# Shaping a nanobody against the phosphocarrier protein HPr

An arginine projects from a helix of HPr, a phosphocarrier protein from a Bacillota bacterium, and meets four consecutive residues of a designed nanobody. Beside it lies a hydrophobic patch bordered by charged side chains.

Target sequence: MRMKEFTMRITNETGLHARPAARVVILATKFKSQIYALKDGEKADLKSLLALLSLGICQNDQITIRAEGKDENRAVKLITMLLNELNQQ

Starting nanobody: DVQLQESGGGLVQAGGSLRLSCAASGSIASMIIVGWWRQAPGKEREFVARILLAELTKLADSVKGRFTISIDSAENTLALQMNRLKPEDTAVYYCFAADLDDYWGQGTQVTVSS

Modelled complex:
Amino acid sequence: MRMKEFTMRITNETGLHARPAARVVILATKFKSQIYALKDGEKADLKSLLALLSLGICQNDQITIRAEGKDENRAVKLITMLLNELNQQ
Amino acid sequence: DVQLQESGGGLVQAGGSLRLSCAASGSIASMIIVGWWRQAPGKEREFVARILLAELTKLADSVKGRFTISIDSAENTLALQMNRLKPEDTAVYYCFAADLDDYWGQGTQVTVSS
């Protein structure tokens, strides 16, 4: 099975709340790959703001970004860049 | 396929200012990343400034407080305002844009003399 994953910790104080989550969703929708956020055995479509918010990602949560498709490598690269930027705010 | 064209480079005395501009054949505001990289002789290309998702700005530590990056949506251009220039800012400056692909301009020379 071809896919690309990256696991990271969310460190900003408010977690991945509505505003930063919306930015992640906007970026994810630019890619053709299927993209998911994974937390504690639960999976959310990263192209759905409602699904992403429903994961309840808080400070210090570990999440995995998984992309499956022709642009999977670029998707993971750019989404993790955004998440790292959001962690520094 | 996005084409990028830089302008505004040249020779300036230390302490002076230059404004670089980059025109694009596609919408700059819709790109995932737009920014400026530079390459001095004998060195690797290095990051200068970028805007992510048309709103999240980052500058290299070496240029913070001196350089400003901006998008002009009406003119569809990316700008780099460079103030208090130093000889170590001497480099070829490249406009960069990325969506599903990476696009580079041809570069414009900036030379800062004493």

All structures and binding changes described here are computational predictions, not observations.

The arginine is the target's R74, met by the nanobody's CDR3 loop. CDR1 and CDR2 cover target L27, F31, L78, M81 and L82, and reach the charged R23, K30 and E85. Each round mutates the baseline, meaning the best nanobody so far.

## Round 1: I33Y/L53Y

I33 in CDR1 rests on target M81, and L53 in CDR2 on target L27. What happens when both become tyrosine?

Predicted affinity falls sharply, and the nanobody can no longer be placed reliably. The rings may be too bulky, though either could be responsible.

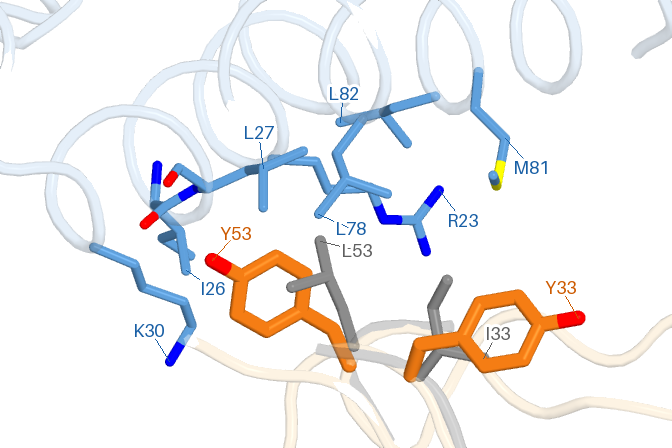
I33Y/L53Y overlaid on the earlier pose, with old side chains gray, new ones orange and target residues, including L27 and M81, blue. Dashes in these pictures mark polar contacts in a single prediction; the text goes by what most predictions agree on, which may be fewer bonds.

## Round 2: L52F/E55D

In CDR2, L52 touches target L82, and E55 forms a salt bridge with target R23. How do an aromatic ring and a shorter acid fare?

Computed binding goes up, and L52F/E55D joins the baseline. F52 spans target L27, M81 and L82, and D55 keeps the bridge, although the nanobody's I32 leaves target F31. Broader hydrophobic coverage is a plausible reason, but neither mutation is tested alone.

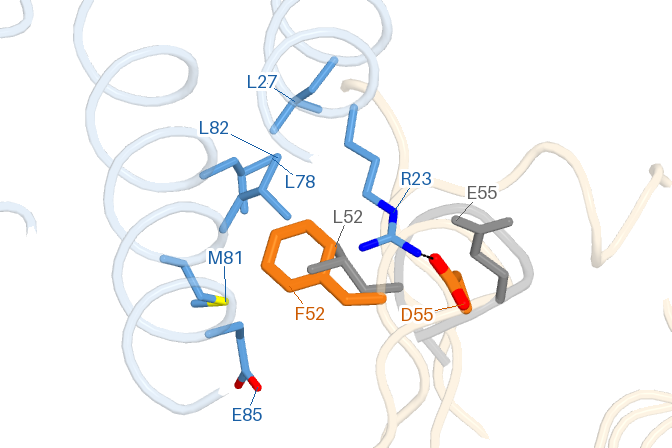
L52F/E55D beside target R23, L27, M81 and L82.

## Round 3: D55N/L100A

D55 pairs with target R23, while L100 in CDR3 lies against target F31 and makes a backbone hydrogen bond to R74. What if they become asparagine and alanine?

Predicted binding is weaker. N55 offers R23 only a hydrogen bond, and A100 keeps its backbone bond but loses F31. The missing charge, the reduced packing or both may explain it.

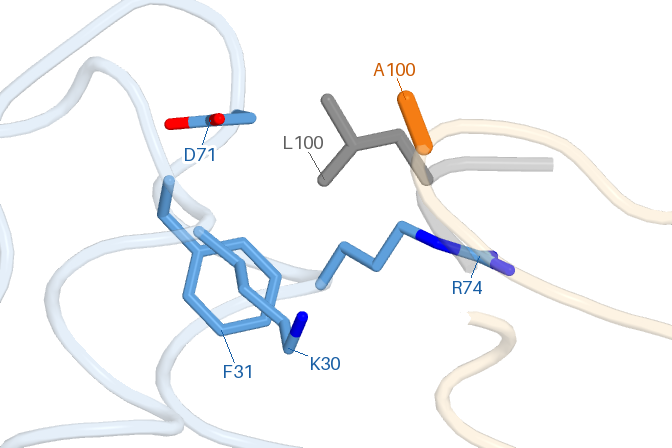
L100A near target F31 and R74.

## Round 4: R50G/D102S

R50 in CDR2 forms a salt bridge with target E85, as D102 in CDR3 does with target R74. What do glycine and serine do in their place?

The pair is predicted to be strongly deleterious, and no dependable binding arrangement emerges. Removing two charge pairs probably leaves too little to orient the loops.

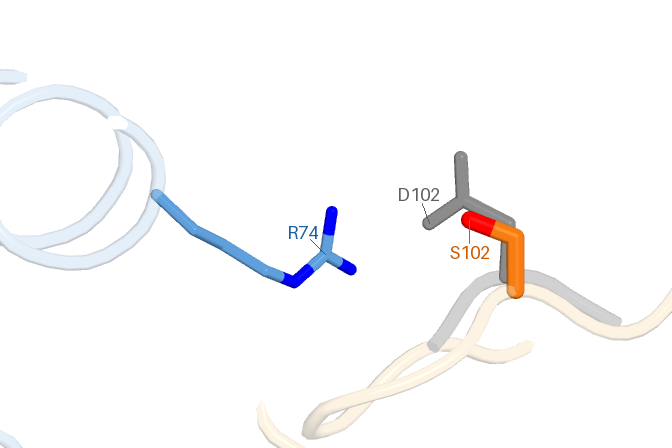
D102S overlaid on the earlier pose, beside target R74.

## Round 5: F52L/L100V

F52 covers target L27, M81 and L82, and L100 meets target F31 and R74. What follows when both shrink?

Predicted affinity falls. L52 reaches only L82, and V100 merely grazes R74, without the backbone bond or the F31 contact. A looser fit in either loop could account for the decline.

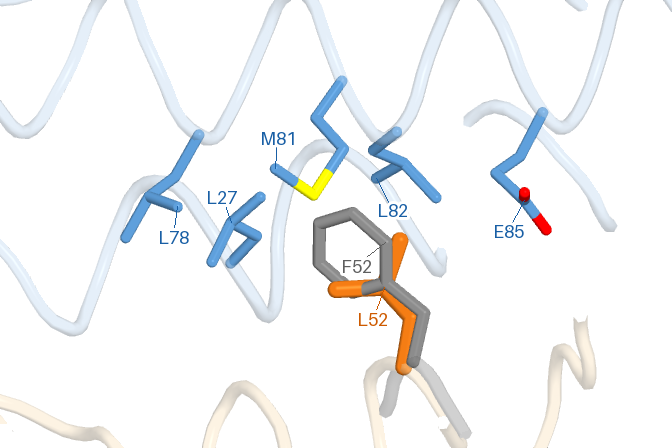
F52L facing target L27, M81 and L82.

## Round 6: I32P/L100E

I32 in CDR1 sits against target L27, K30 and L78, and L100 contacts target F31 and R74. How do proline and glutamate compare?

Computed binding goes down steeply, leaving no trustworthy pose. Proline may distort CDR1, and glutamate may be poorly suited to the nonpolar ring of F31.

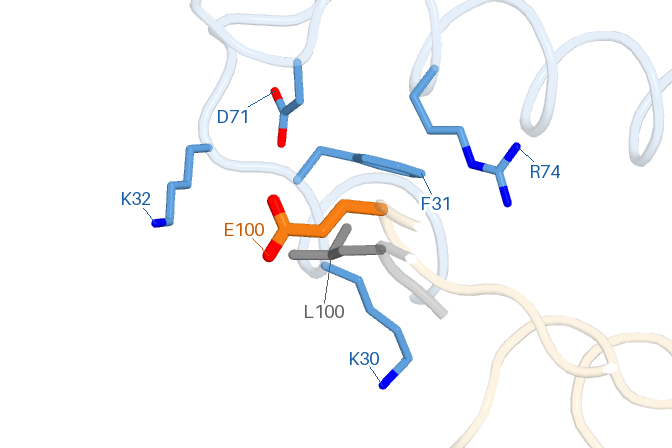
L100E among target K30, F31, D71 and R74.

## Round 7: F52L/L56V

F52 spans the hydrophobic patch, while L56, also in CDR2, brushes target R23, L82, E85, L86 and Q89. What comes of trimming both?

Predicted binding is much weaker. L52 retains only L82, and V56 settles against E85. New contacts from R50 to target M81 and from L53 to target K30 evidently do not compensate. The larger drop than in round 5 suggests that valine at 56 carries its own cost.

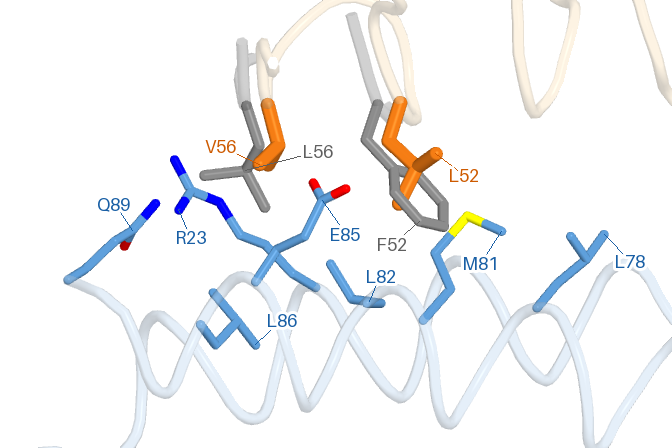
F52L/L56V with target R23, M81, L82 and E85.

## Round 8: I33T/L100M

I33 leans on target M81, and L100 engages target F31 and R74. What is the effect of threonine and methionine?

The pair is predicted to be roughly neutral, and the baseline stays. M100 preserves both of leucine's interactions, probably because it is similarly long and nonpolar. T33 has no lasting contact and F52 loses target L27, so those two contacts appear dispensable here.

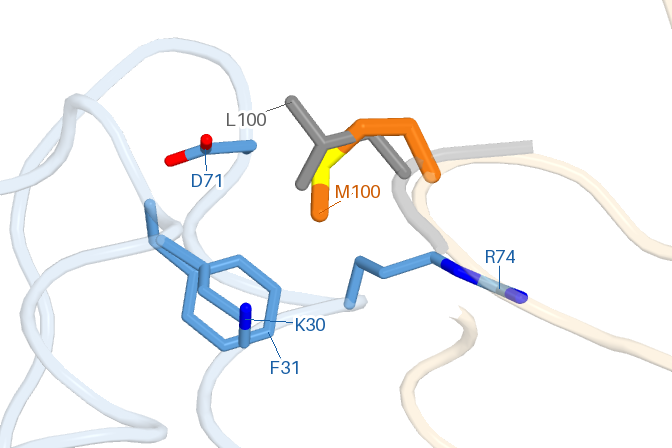
L100M next to target F31 and R74.

## Round 9: F52Y/K58H

F52 lies on target L27, M81 and L82, and K58 in CDR2 only just reaches target E85. What if they become tyrosine and histidine?

Predicted affinity falls substantially. H58 presses against E85 and hydrogen-bonds to it, but Y52 trades the hydrophobic patch for E85. Its hydroxyl may be hard to accommodate among nonpolar side chains.

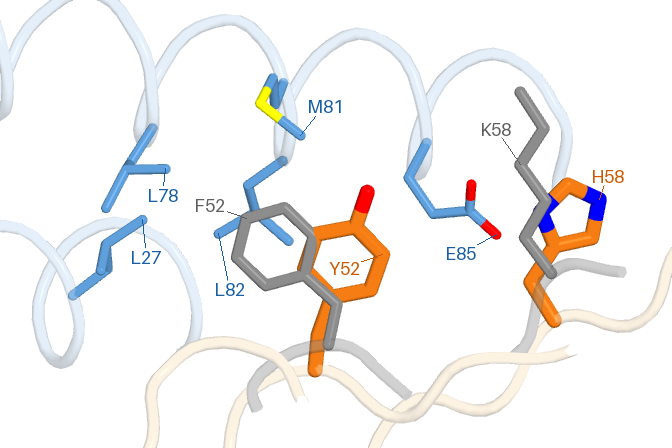
F52Y/K58H near target M81, L82 and E85.

## Round 10: A98I/D101E

In this baseline, A98 and D101 of CDR3 both make only glancing contact with target R74. What does enlarging them do?

Predicted affinity rises, and A98I/D101E is carried forward. I98 reaches target L78, E101 remains marginal, and the nanobody's S30 regains a backbone hydrogen bond to target K30 seen in the starting design. Added hydrophobic packing is the likeliest explanation, although the mutations are not separated.

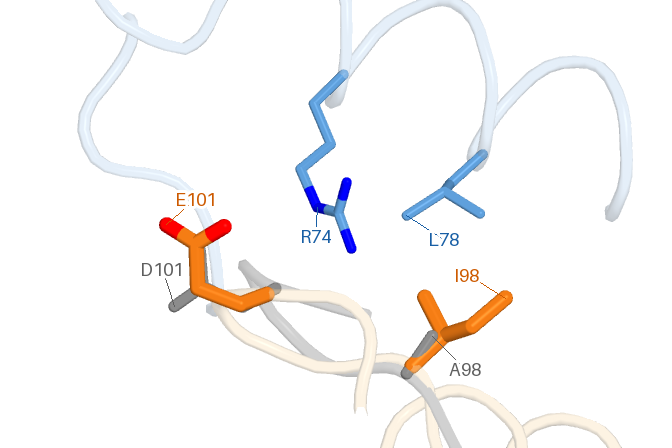
A98I/D101E beside target R74 and L78.

## Round 11: S30Y/L56R

S30 in CDR1 bonds to target K30 through its backbone, and L56 now rests on target R23 and E85. How do tyrosine and arginine fare?

Computed binding goes far down. Y30 keeps the backbone bond, R56 gains a salt bridge and a hydrogen bond with E85, and D99 pairs with target K30. However, F52 loses target L27 and I98 loses target L78, suggesting that the polar gains come at the expense of hydrophobic fit.

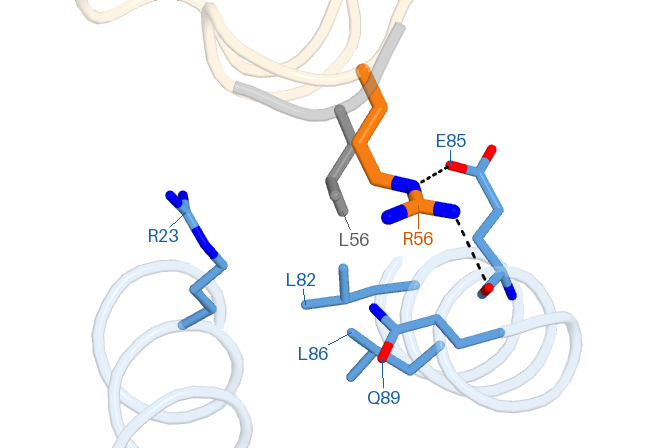
L56R among target R23, E85, L86 and Q89.

## Round 12: D55E/D99Y

D55 bridges to target R23, and D99 in CDR3 makes a backbone hydrogen bond to target R74. What happens with a longer acid and a tyrosine?

The combination is predicted to be deleterious. Both interactions persist, and I32 even regains target F31, so the contacts do not explain the result.

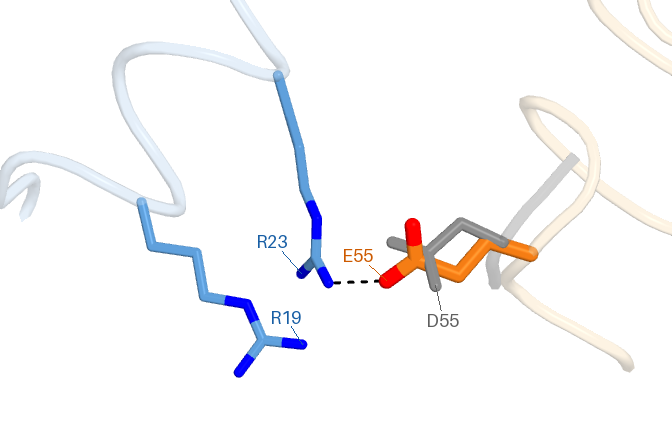
D55E with target R19 and R23.

## Round 13: L56R/D99N

L56 lies against target R23 and E85, and the backbone of D99 holds target R74. What if arginine at 56 comes with asparagine at 99?

Predicted binding is far weaker. N99 keeps the backbone bond, while R56 forms a salt bridge with E85 but gives up leucine's packing. Both L56R variants drop heavily, perhaps because they put a positive charge near target R23.

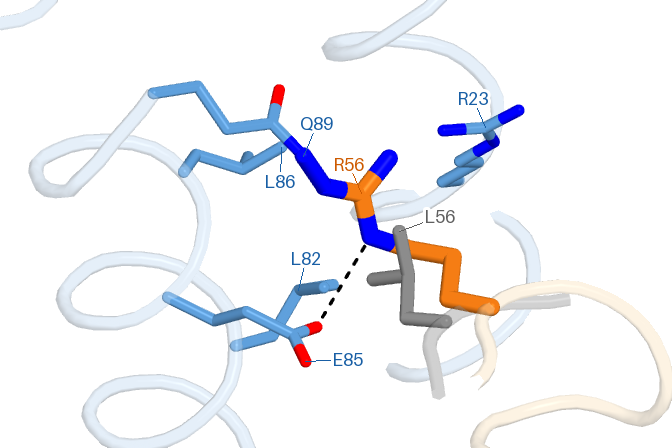
L56R near target R23, L82 and E85.

## Round 14: R50Y/F52Y

R50 pairs with target E85, and F52 covers target L27, M81 and L82. How do two tyrosines compare?

Predicted affinity falls steeply. Y50 finds no stable partner, and Y52 holds M81 and L82 but not L27. With much of the ring's packing intact, the lost salt bridge is a likely contributor.

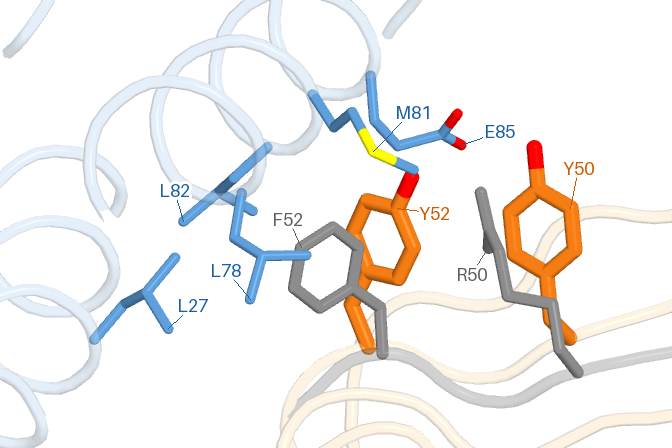
R50Y/F52Y facing target L27, M81, L82 and E85.

## Round 15: R50D/F52H

What if R50, the partner of target E85, becomes an acid, while F52 on the hydrophobic patch becomes histidine?

The change is predicted to be severely deleterious. Neither new residue keeps a consistent contact, though the nanobody's K58 now lies against E85. Aspartate probably repels that glutamate, and histidine may be too polar for the patch.

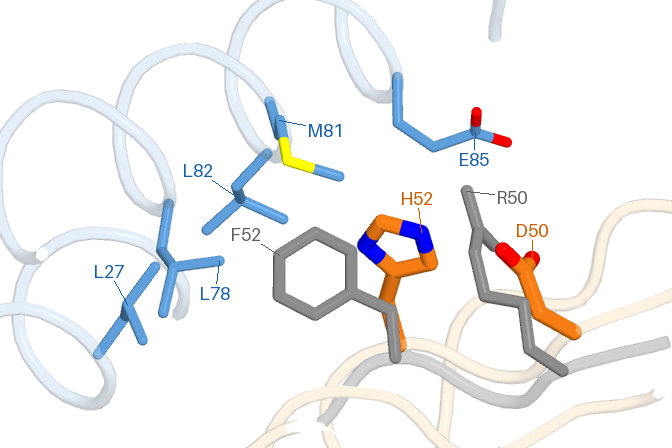
R50D/F52H beside target M81, L82 and E85.

## Round 16: F52L/E101G

F52 contacts target L27, M81 and L82, whereas E101 hardly reaches target R74. What do leucine and glycine bring?

Computed binding goes down. G101 makes a backbone hydrogen bond to R74 and I32 picks up target F31, but L52 keeps only L82 and I98 leaves target L78. The lost packing seems to outweigh the gains.

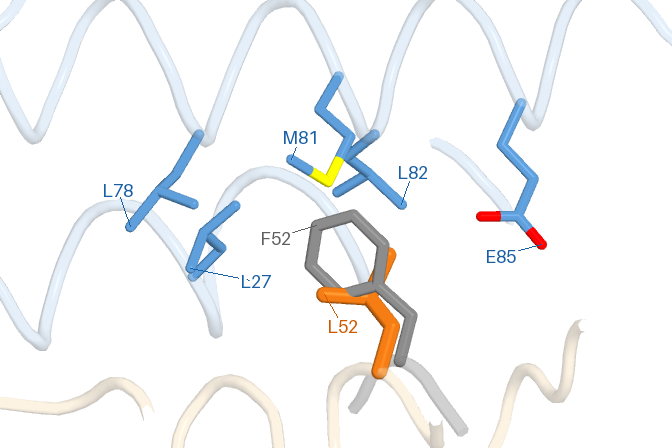
F52L with target L27, L78, M81 and L82.

## Round 17: F52L/L100I

F52 stretches across the hydrophobic patch, and L100 in this baseline only skims target R74. What results from leucine and isoleucine?

Predicted binding is weaker. I100 gains a backbone bond to R74, while L52 again touches target L82 alone. The same loss recurring with different partner mutations points toward position 52.

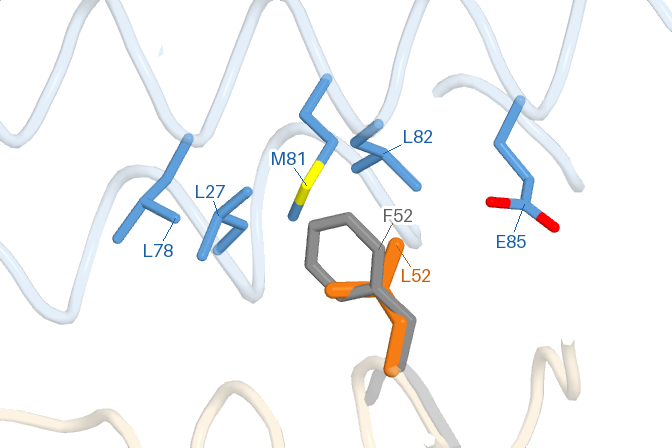
F52L near target L27, M81 and L82.

## Round 18: R50L/F52L

R50 bridges to target E85, and F52 sits on target L27, M81 and L82. What happens when both become leucine?

Predicted affinity falls a long way. L50 makes no persistent contact, and L52 keeps just L82. The nanobody's K58 takes over the salt bridge to E85, which apparently cannot offset losing both the arginine and the ring.

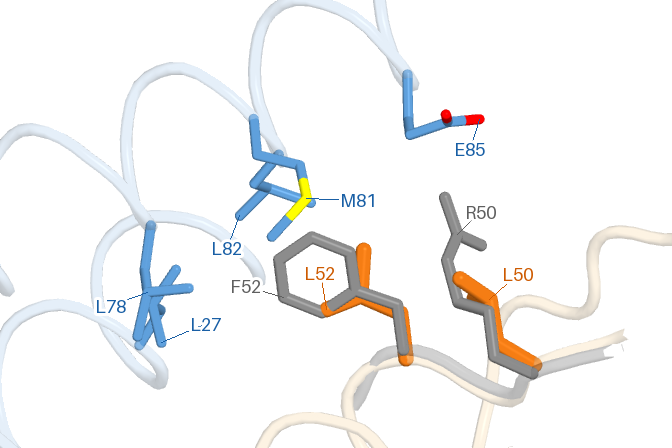
R50L/F52L opposite target M81, L82 and E85.

## Round 19: L100F/D102M

L100 lightly touches target R74, and D102 forms a salt bridge with it. How do phenylalanine and methionine fare?

Computed binding goes down sharply. F100 makes a backbone bond to R74, but M102 has no steady partner, D99 loses its bond to R74 and I98 slips off target L78. D102's charge may help hold the whole loop in place.

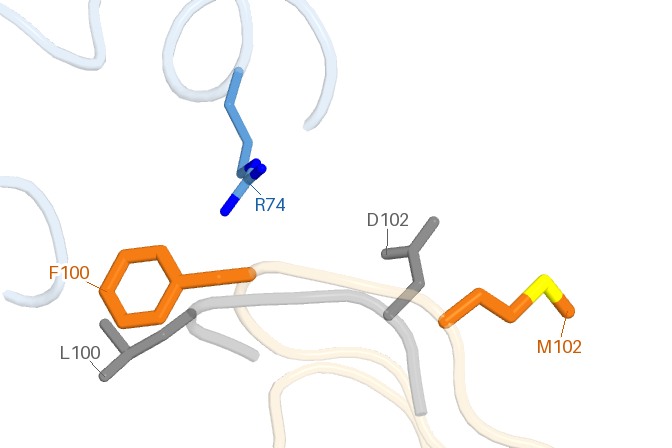
L100F/D102M beside target R74.

## The resulting design: L52F/E55D/A98I/D101E

The best design combines rounds 2 and 10. Its predicted binding is much stronger than that of the starting nanobody, and its interface is modelled with moderate confidence.

Final nanobody: DVQLQESGGGLVQAGGSLRLSCAASGSIASMIIVGWWRQAPGKEREFVARIFLADLTKLADSVKGRFTISIDSAENTLALQMNRLKPEDTAVYYCFAIDLEDYWGQGTQVTVSS

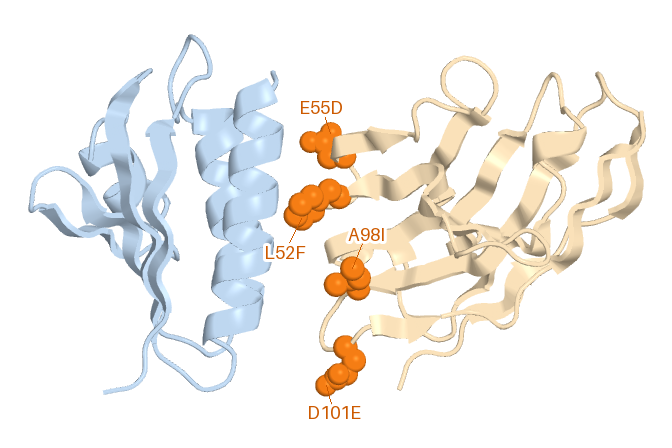
The final complex, with HPr pale blue, the nanobody pale orange and the L52F/E55D/A98I/D101E side chains as orange spheres.

## What does this target want from a binder?

The predictions favor broad nonpolar coverage of HPr's helical face: phenylalanine at 52 over target L27, M81 and L82, and isoleucine at 98 on target L78. The nanobody's I32 and L53 extend that coverage, and its L56 rests against target R23 and E85.

Around this core they favor complementary charges, with R50 facing target E85, D55 facing target R23 and D102 facing target R74. Backbone hydrogen bonds from S30 to target K30 and from D99 to target R74 complete the interface. There is some latitude at 33 and 100, where threonine and methionine are tolerated together.

Because mutations come in pairs, each single-position preference is an inference. Still, the predictions argue against a smaller or more polar residue at 52, arginine or valine at 56, and removing the charge at 50, 55, 99 or 102. They also disfavor paired tyrosines at 33 and 53, and proline at 32 with glutamate at 100. Extra hydrogen bonds or salt bridges do not raise predicted affinity in the variants that give up hydrophobic packing.